Nanobody substitutions against a HicB family antitoxin

The target is a type II toxin-antitoxin system HicB family antitoxin from Bacillota, possibly a single domain of it.

Target sequence: MKTLNDYMKMAYRMEIVEDKEEGGYVVSYPDLPGCITCGETIEAAVANAVDAKKAWIEAALEEEIEIHEPDNLEEDSGPFKLRIPRSLHR

Starting nanobody, numbered sequentially rather than by an antibody scheme: QVKLEESGGGLVQAGGSLRLSCAASGSVKGINLIGWFRQAPGKEREFVADIWTHSGRTYYADSVKGRFTIYRDNYKNTVYLQMNSLKPEDTAVYYCNARSLLFGKEYWGQGTQVTVSS

Here is the predicted structure of the unmutated complex.
């Protein structure tokens, strides 16, 4: 079975939303339900989110809760896989 | 799988201070926030304050802003509620509450009585 280190290496996407009412930023992982935190700056929120991801996975492994892996599901919607252009000498 | 143990309640005169403690144990890594609710006799339980476990961000009910401060120790398993400038309307049983989005559960302590006399 996969370990904490295995999951921490996977590319789980983050969603970052500014909280205009209370200030700061909220970060969640769409593929890890309930893995959410915040921070006063984007940098702090992302750092807190990495810490939250570790804790979420540790708790899920401890309680034997299924952990979904991040991927672009091909049955989902269509044949596309969007990639950000690499470097650039453009 | 999470247990919460409150302490620090008691009797105090109006204007006084108390500090409540909530020690969490068990599967605490899955907890997103820990906080306090209170229930006065004949009333519904109401939110007081909470703190997010990874960011440390806090939220307060309007009725306690400026008088109560929630914080946690460096080990993040104990949450405190410092209650200053206490009023008779703060009299209630105070309950520690922990919420886990991963487990889809809330956890409650047994409560600690706070009584503020005139």

Every structure and binding verdict here is a computed prediction, not a measurement.

Round 1 tests Lys29Asp/Asn32Gly/Ser55Thr/Tyr59Thr. In the binder's CDR1, Lys29 forms a salt bridge with target Glu58 and Asn32 hydrogen-bonds to the target Gly34 backbone; in CDR2, Ser55 and Tyr59 touch target Cys38 and Glu22, respectively. Under these substitutions, predicted affinity goes down. No reliable pose emerges. Aspartate may repel Glu58, but its effect is not isolated.

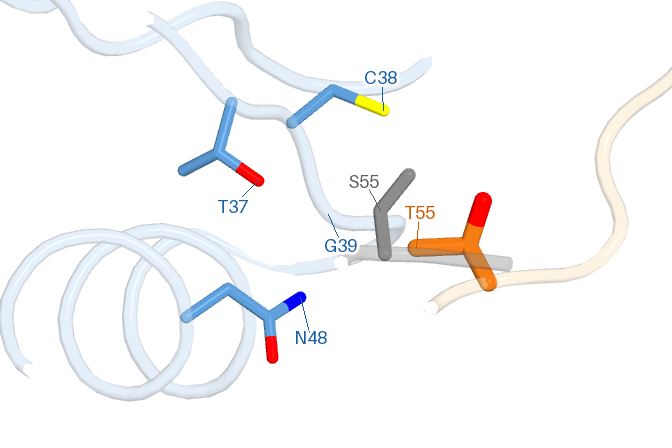
Ser55Thr near target Cys38 and Asn48, with the old side chain gray, the new one orange and target residues blue. Each close-up shows one of several predicted models, with close polar atoms joined by dashes; only those that persist from model to model count as bonds in the text.

Round 2 tests Arg57Met. This CDR2 arginine hydrogen-bonds to the backbone of target Glu22 and Gly23 and rests against Glu22 and Cys38. Following the substitution, the binder is expected to bind less tightly. Its placement is uncertain, possibly because methionine cannot donate those hydrogen bonds.

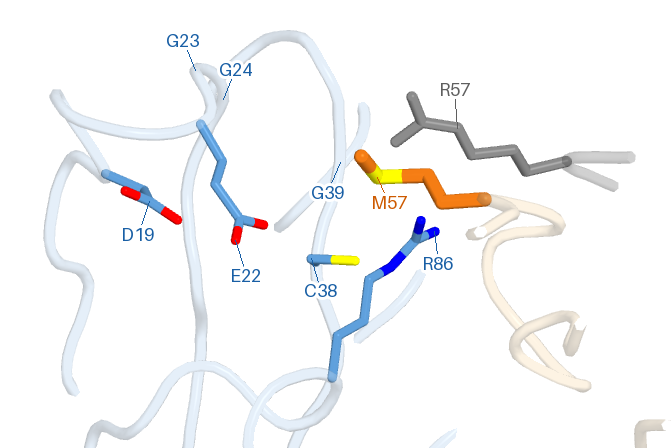
Arg57Met near target Glu22, Gly23 and Cys38.

Round 3 tests Ser27Glu/His54Tyr/Ser55Asn/Arg57Leu. Binder Ser27 and His54 hydrogen-bond to target Glu63 and Asp51, respectively, while Ser55 and Arg57 share target Cys38. Scored against the parent sequence, still the starting design, the variant has worse predicted binding. The model settles on no pose; an acid beside Glu63 and the loss of arginine's bonds are plausible costs.

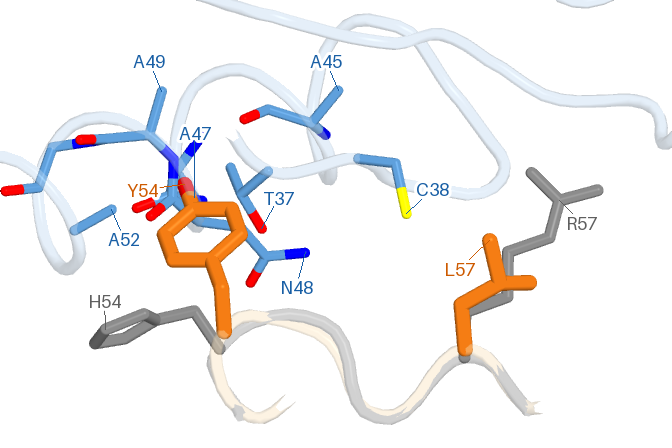
His54Tyr/Arg57Leu laid onto the earlier pose, near target Cys38, Asn48 and Ala52.

Round 4 tests Asn32Val/Arg57Tyr/Leu101Val/Leu102Val. Binder Asn32 and Arg57 bond to target backbone. In CDR3, Leu101 touches target Gly34, and Leu102 covers target Trp56, Ala59, Ala60 and Ile65. According to the prediction, the variant binds worse than the parent sequence. Its contacts are unresolved, though the shorter valine may fill that hydrophobic patch poorly.

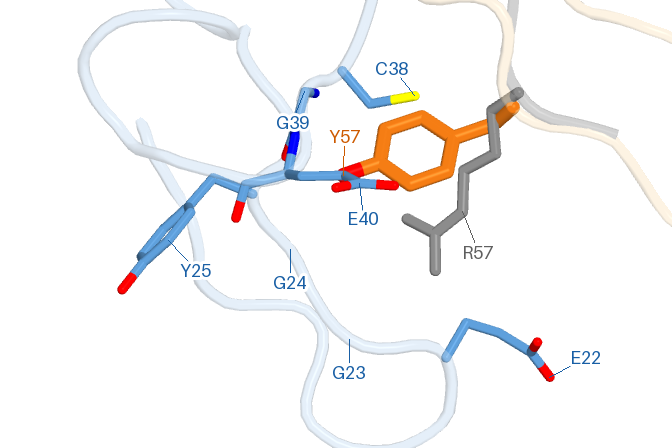
Arg57Tyr laid onto the earlier pose, near target Glu22, Gly23 and Cys38.

Round 5 tests Thr53Ser/Leu101Trp. Binder Thr53, in CDR2, has no consistent contact, and Leu101 touches target Gly34. The variant's modeled affinity appears higher, and it becomes the parent sequence. Ser53 grazes target Thr37, while Trp101 spans target Gly34, Ile36 and Leu88. Binder Trp52 leaves Ile36, and Ser27 gains packing against target Glu63. The larger ring may bury more surface, but either substitution could be responsible.

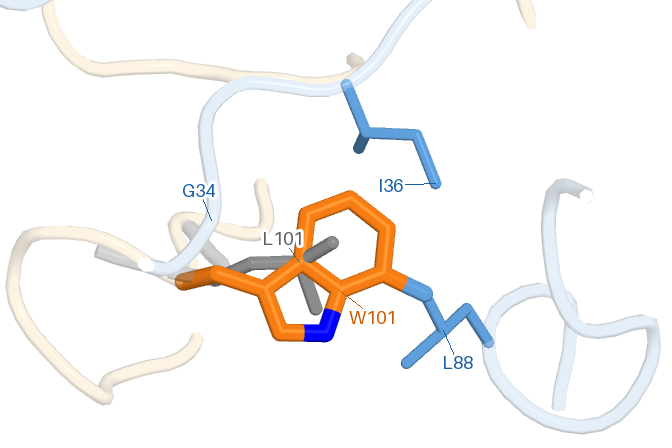
Leu101Trp near target Gly34, Ile36 and Leu88, with the old binder laid onto the new pose.

Round 6 tests Ser27Asp/Ser55Asn. These serines contact target Glu63 and Cys38, respectively. Under the pair, predicted affinity goes down sharply. No dependable pose results. Aspartate probably repels Glu63, and asparagine may crowd Cys38.

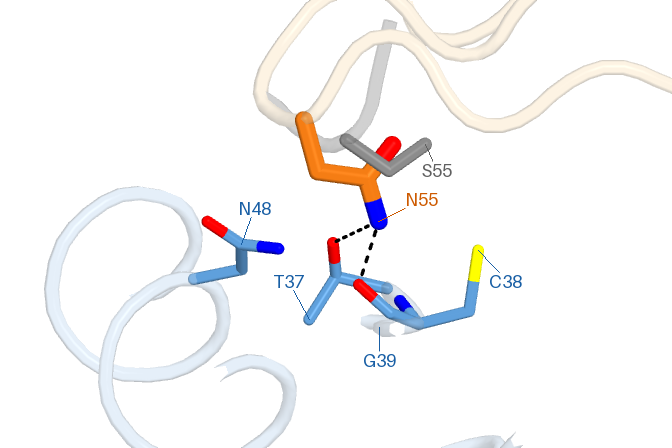
Ser55Asn near target Thr37, Cys38 and Asn48.

Round 7 tests Ser27Gln/His54Tyr/Trp101Phe/Leu102Trp. In order, the old residues meet the target at Glu63, at Asp51 and Ala52, around Gly34, and at the Trp56 patch. Following these substitutions, the binder is expected to bind far less tightly. It cannot be placed reliably. Tryptophan may be too bulky for the space Leu102 fills, though the other changes cloud that reading.

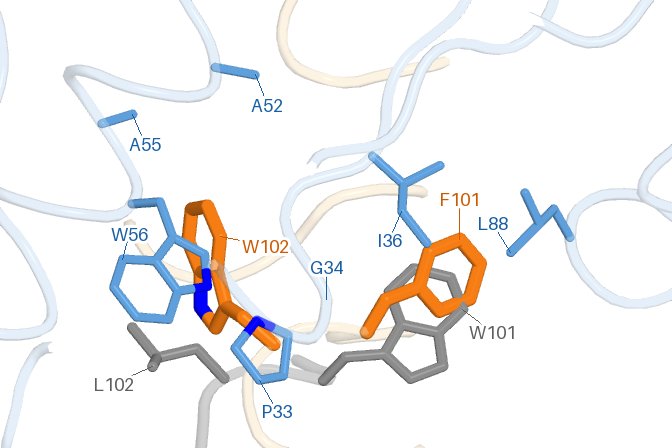
Trp101Phe/Leu102Trp near target Gly34, Ile36 and Trp56.

Round 8 tests Arg57Met on the updated parent sequence, where arginine bonds to the target Gly23 backbone and touches Cys38. The computed comparison judges binding far worse. Again the pose is undefined, suggesting that arginine helps anchor this version of CDR2.

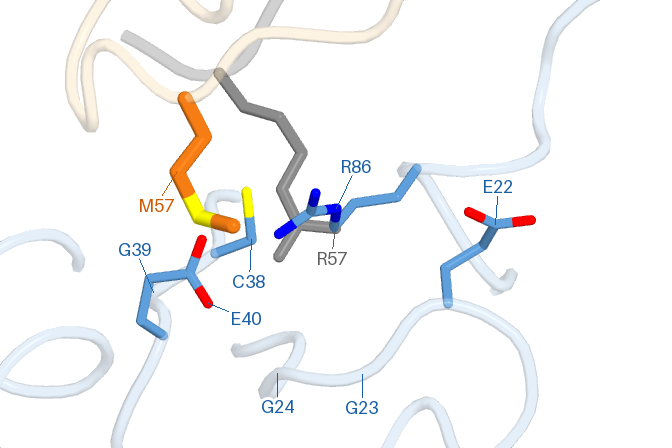
Arg57Met near target Gly23, Cys38 and Glu40.

Round 9 tests Asn32Gln, lengthening the amide that bonds to the target Gly34 backbone. According to the prediction, the variant binds worse than the parent sequence. Gln32 keeps that bond and adds one to the target Ile36 backbone, and CDR2 gains packing. However, binder Ser27 loses target Glu63, and Lys29 loses its packing against target Glu58. The extra length may displace CDR1.

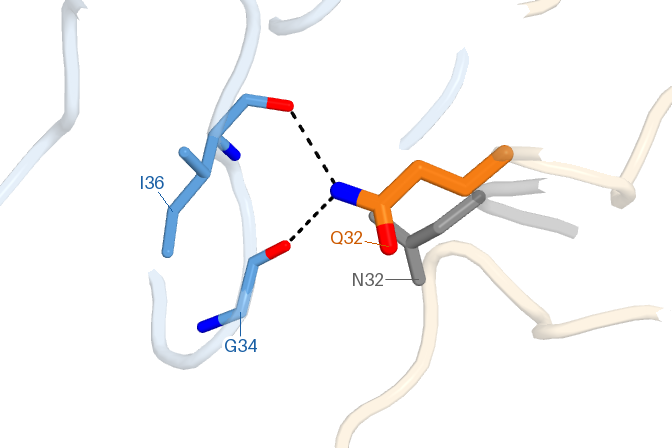
Asn32Gln beside target Gly34 and Ile36.

Round 10 tests Arg99Val/Phe103Leu in CDR3. In the parent model, Arg99 lies along target Leu88, His89 and Arg90, bonding to backbone there, and Phe103 covers target Ala59, Glu63 and Ile65. The variant's modeled affinity appears lower. Val99 has no lasting contact, Leu103 keeps only Glu63, and the binder shifts. New packing by binder Trp52 and Trp101 seemingly fails to compensate for the smaller side chains.

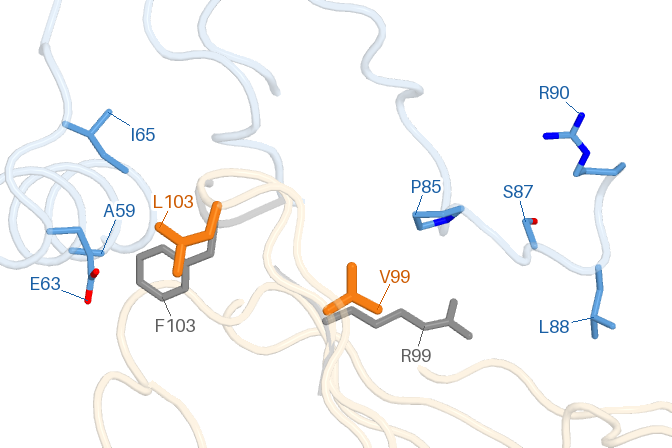
Arg99Val/Phe103Leu near target Glu63, Ile65, Leu88 and Arg90.

Round 11 tests Gly56Pro, at a CDR2 position without consistent target contact. Under this substitution, predicted affinity goes up, and proline joins the parent sequence. Pro56 only brushes target Asn48, but binder Trp52 now lies against target Ile36, Thr37 and Cys38, while His54 loses its packing against target Asp51. Proline restricts the backbone and probably holds the loop in a shape that suits the target strand.

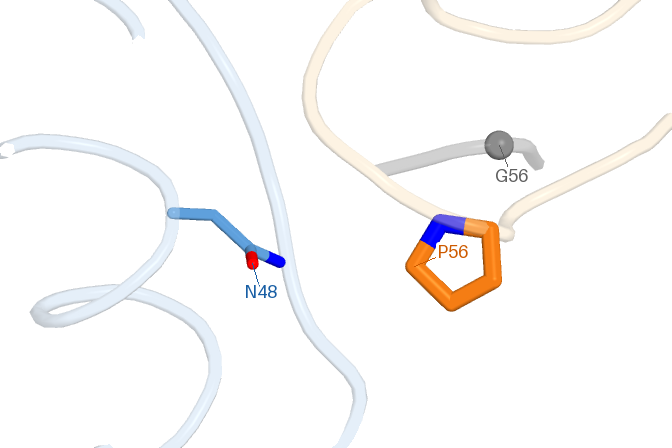
Gly56Pro beside target Asn48.

Round 12 tests His54Phe/Phe103Leu. Binder His54 bonds to target Asp51, touches Ala52 and makes a backbone bond to Thr37; Phe103 covers target Ala59, Glu63 and Ile65. Following the pair, the binder is expected to bind less tightly. Phe54 contacts target Asp51, Ala52 and Ala55, with backbone bonds to Thr37 and Asn48. Leu103 retains only Glu63, and binder Asn32 loses its hydrogen bond. Phe103Leu, shared with round 10, is the likelier liability.

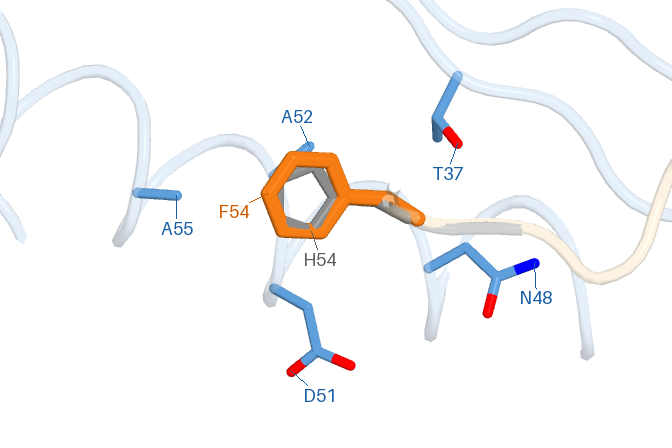
His54Phe near target Thr37, Asp51, Ala52 and Ala55.

Round 13 tests Lys29Val/Asn32Arg/Ser55Asn/Tyr59Phe. Binder Lys29 pairs with target Glu58, Asn32 and Ser55 bond to target backbone at Gly34 and Cys38, and Tyr59 skims target Glu22. Against the parent sequence, computed binding is judged far worse. No credible pose remains. Valine cannot form the salt bridge, and the larger residues at 32 and 55 may not fit.

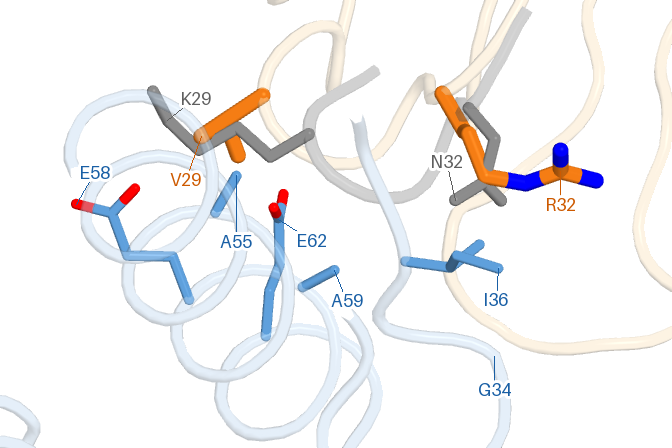
Lys29Val/Asn32Arg near target Gly34, Ala55 and Glu58.

Round 14 tests His54Phe/Trp101Leu. Binder His54 contacts target Thr37, Asp51 and Ala52, while Trp101 now rests only on target Gly34. According to the prediction, the variant binds better than the parent sequence and replaces it. Phe54 keeps the backbone bond to Thr37 and covers target Asp51, Ala52 and Ala55; Leu101 still reaches Gly34. The phenyl ring plausibly suits this alanine-rich helix face, and tryptophan seems dispensable by now, though neither effect is isolated.

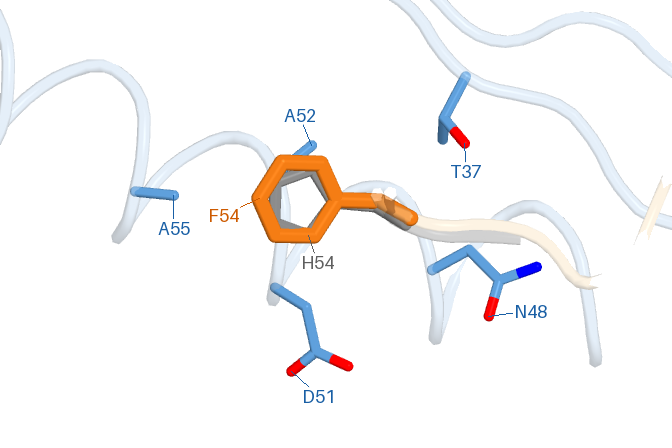
His54Phe beside target Asp51, Ala52 and Ala55.

Round 15 tests Ile31Leu/Phe54Tyr/Arg57Met/Glu106Asp. Binder Ile31 in CDR1 and Glu106 in CDR3 lack stable contacts, and Phe54 covers the target helix. Arg57 forms a salt bridge with target Asp19, bonds to Gly23 and touches Cys38. The variant's modeled affinity appears higher, and all four substitutions carry forward. Met57 lies along target Cys38, Gly39 and Glu40, Tyr54 keeps the phenylalanine's contacts, and Leu31 and Asp106 remain unengaged. Methionine lost twice alone, so a CDR2 containing Pro56 and Tyr54 may depend less on arginine. The contacts do not establish the source of the gain.

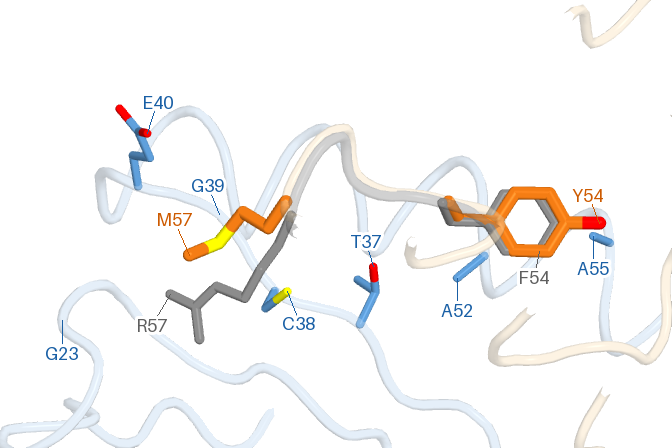
Phe54Tyr/Arg57Met near target Cys38, Glu40, Ala52 and Ala55.

Round 16 tests Tyr54Asp/Ser55Pro. Binder Tyr54 covers target Asp51, Ala52 and Ala55, and Ser55 bonds to the target Cys38 backbone. Under the pair, predicted affinity drops steeply, leaving no trustworthy pose. Aspartate likely trades ring packing for repulsion from Asp51, and proline cannot donate a hydrogen bond.

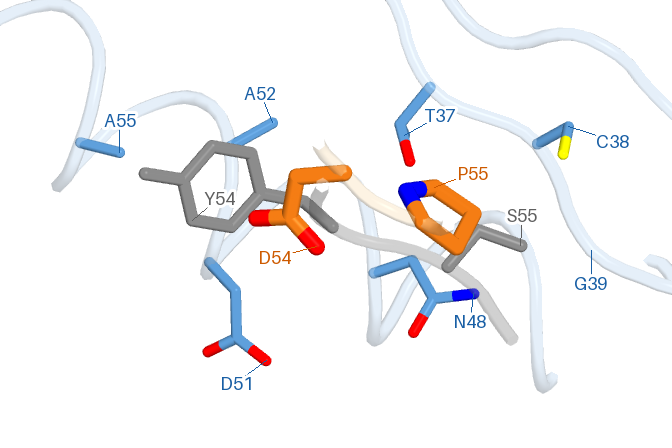
Tyr54Asp/Ser55Pro near target Thr37, Cys38 and Asp51.

Round 17 tests Asn32His/Asp50Tyr. Binder Asn32 bonds to target Gly34, while Asp50 in CDR2 makes no regular contact. Following these substitutions, the binder is expected to bind much less tightly. Its position is unresolved. Histidine may misalign the bond, or tyrosine may disturb the binder's own loop packing.

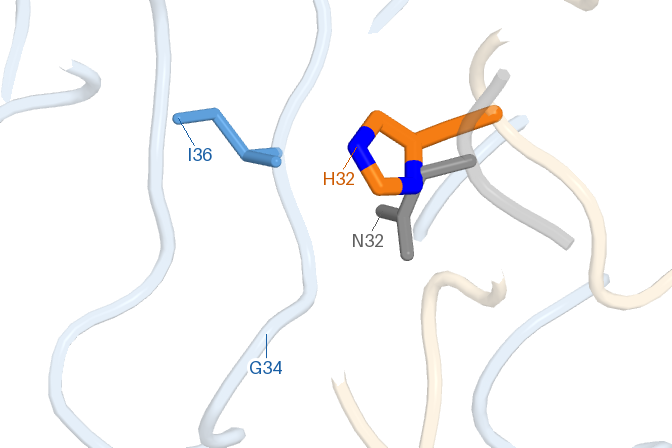
Asn32His beside target Gly34 and Ile36.

Round 18 tests Lys29Phe. The lysine lies against target Ala55 and forms a salt bridge with Glu58. Compared with the parent sequence, predicted binding is far worse. The pose shifts: Phe29 occupies the target patch of Trp56, Ala59, Ala60 and Ile65, and binder Leu102 picks up target Pro33 and Gly34. Binder Ser27 and Tyr54 lose their hydrogen bonds. The ring seemingly competes for Leu102's site and pulls the interface out of register.

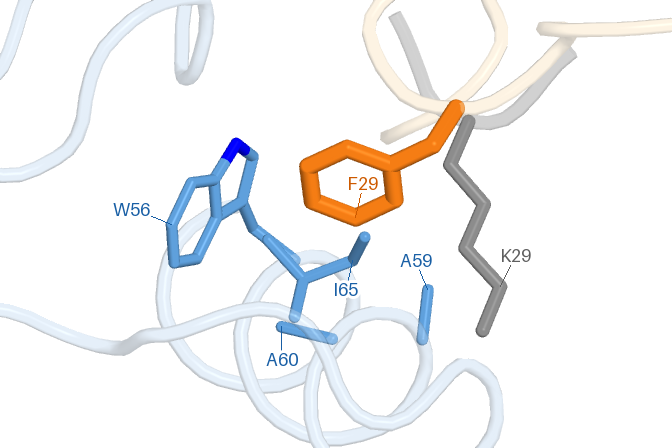
Lys29Phe near target Trp56, Ala59, Ala60 and Ile65, with the old binder laid onto the new pose.

The best design comes from round 15. It carries Ile31Leu/Thr53Ser/His54Tyr/Gly56Pro/Arg57Met/Glu106Asp and is predicted to bind far better than the start, with a confidently modeled interface.

Final sequence: QVKLEESGGGLVQAGGSLRLSCAASGSVKGLNLIGWFRQAPGKEREFVADIWSYSPMTYYADSVKGRFTIYRDNYKNTVYLQMNSLKPEDTAVYYCNARSLLFGKDYWGQGTQVTVSS

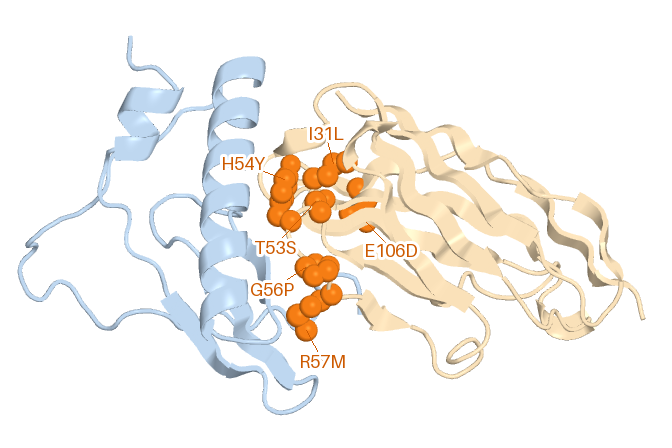
The final complex, with the target pale blue, the binder pale orange and side chains that differ from the start as orange spheres.

The predictions favor a CDR2 fitted to the target strand from Ile36 to Gly39. That means binder Trp52 for packing, a small hydrogen-bonding Ser55, proline at 56, and phenylalanine or tyrosine at 54 against target Asp51, Ala52 and Ala55. Arginine is preferred at binder position 57 in the earlier loop; methionine succeeds only alongside other changes.

In CDR3, they favor Leu102 and Phe103 on the hydrophobic surface around target Trp56 and Ile65, with leucine or tryptophan at 101. In CDR1, they favor short polar Ser27 and Asn32, bonding to target Glu63 and Gly34, and a positive Lys29 opposite target Glu58. Single substitutions argue against phenylalanine at binder position 29 and a longer amide at 32. Combined substitutions argue, less directly, against acids at 27, 29 or 54, replacing Ser55, resizing Leu102 and shrinking Phe103.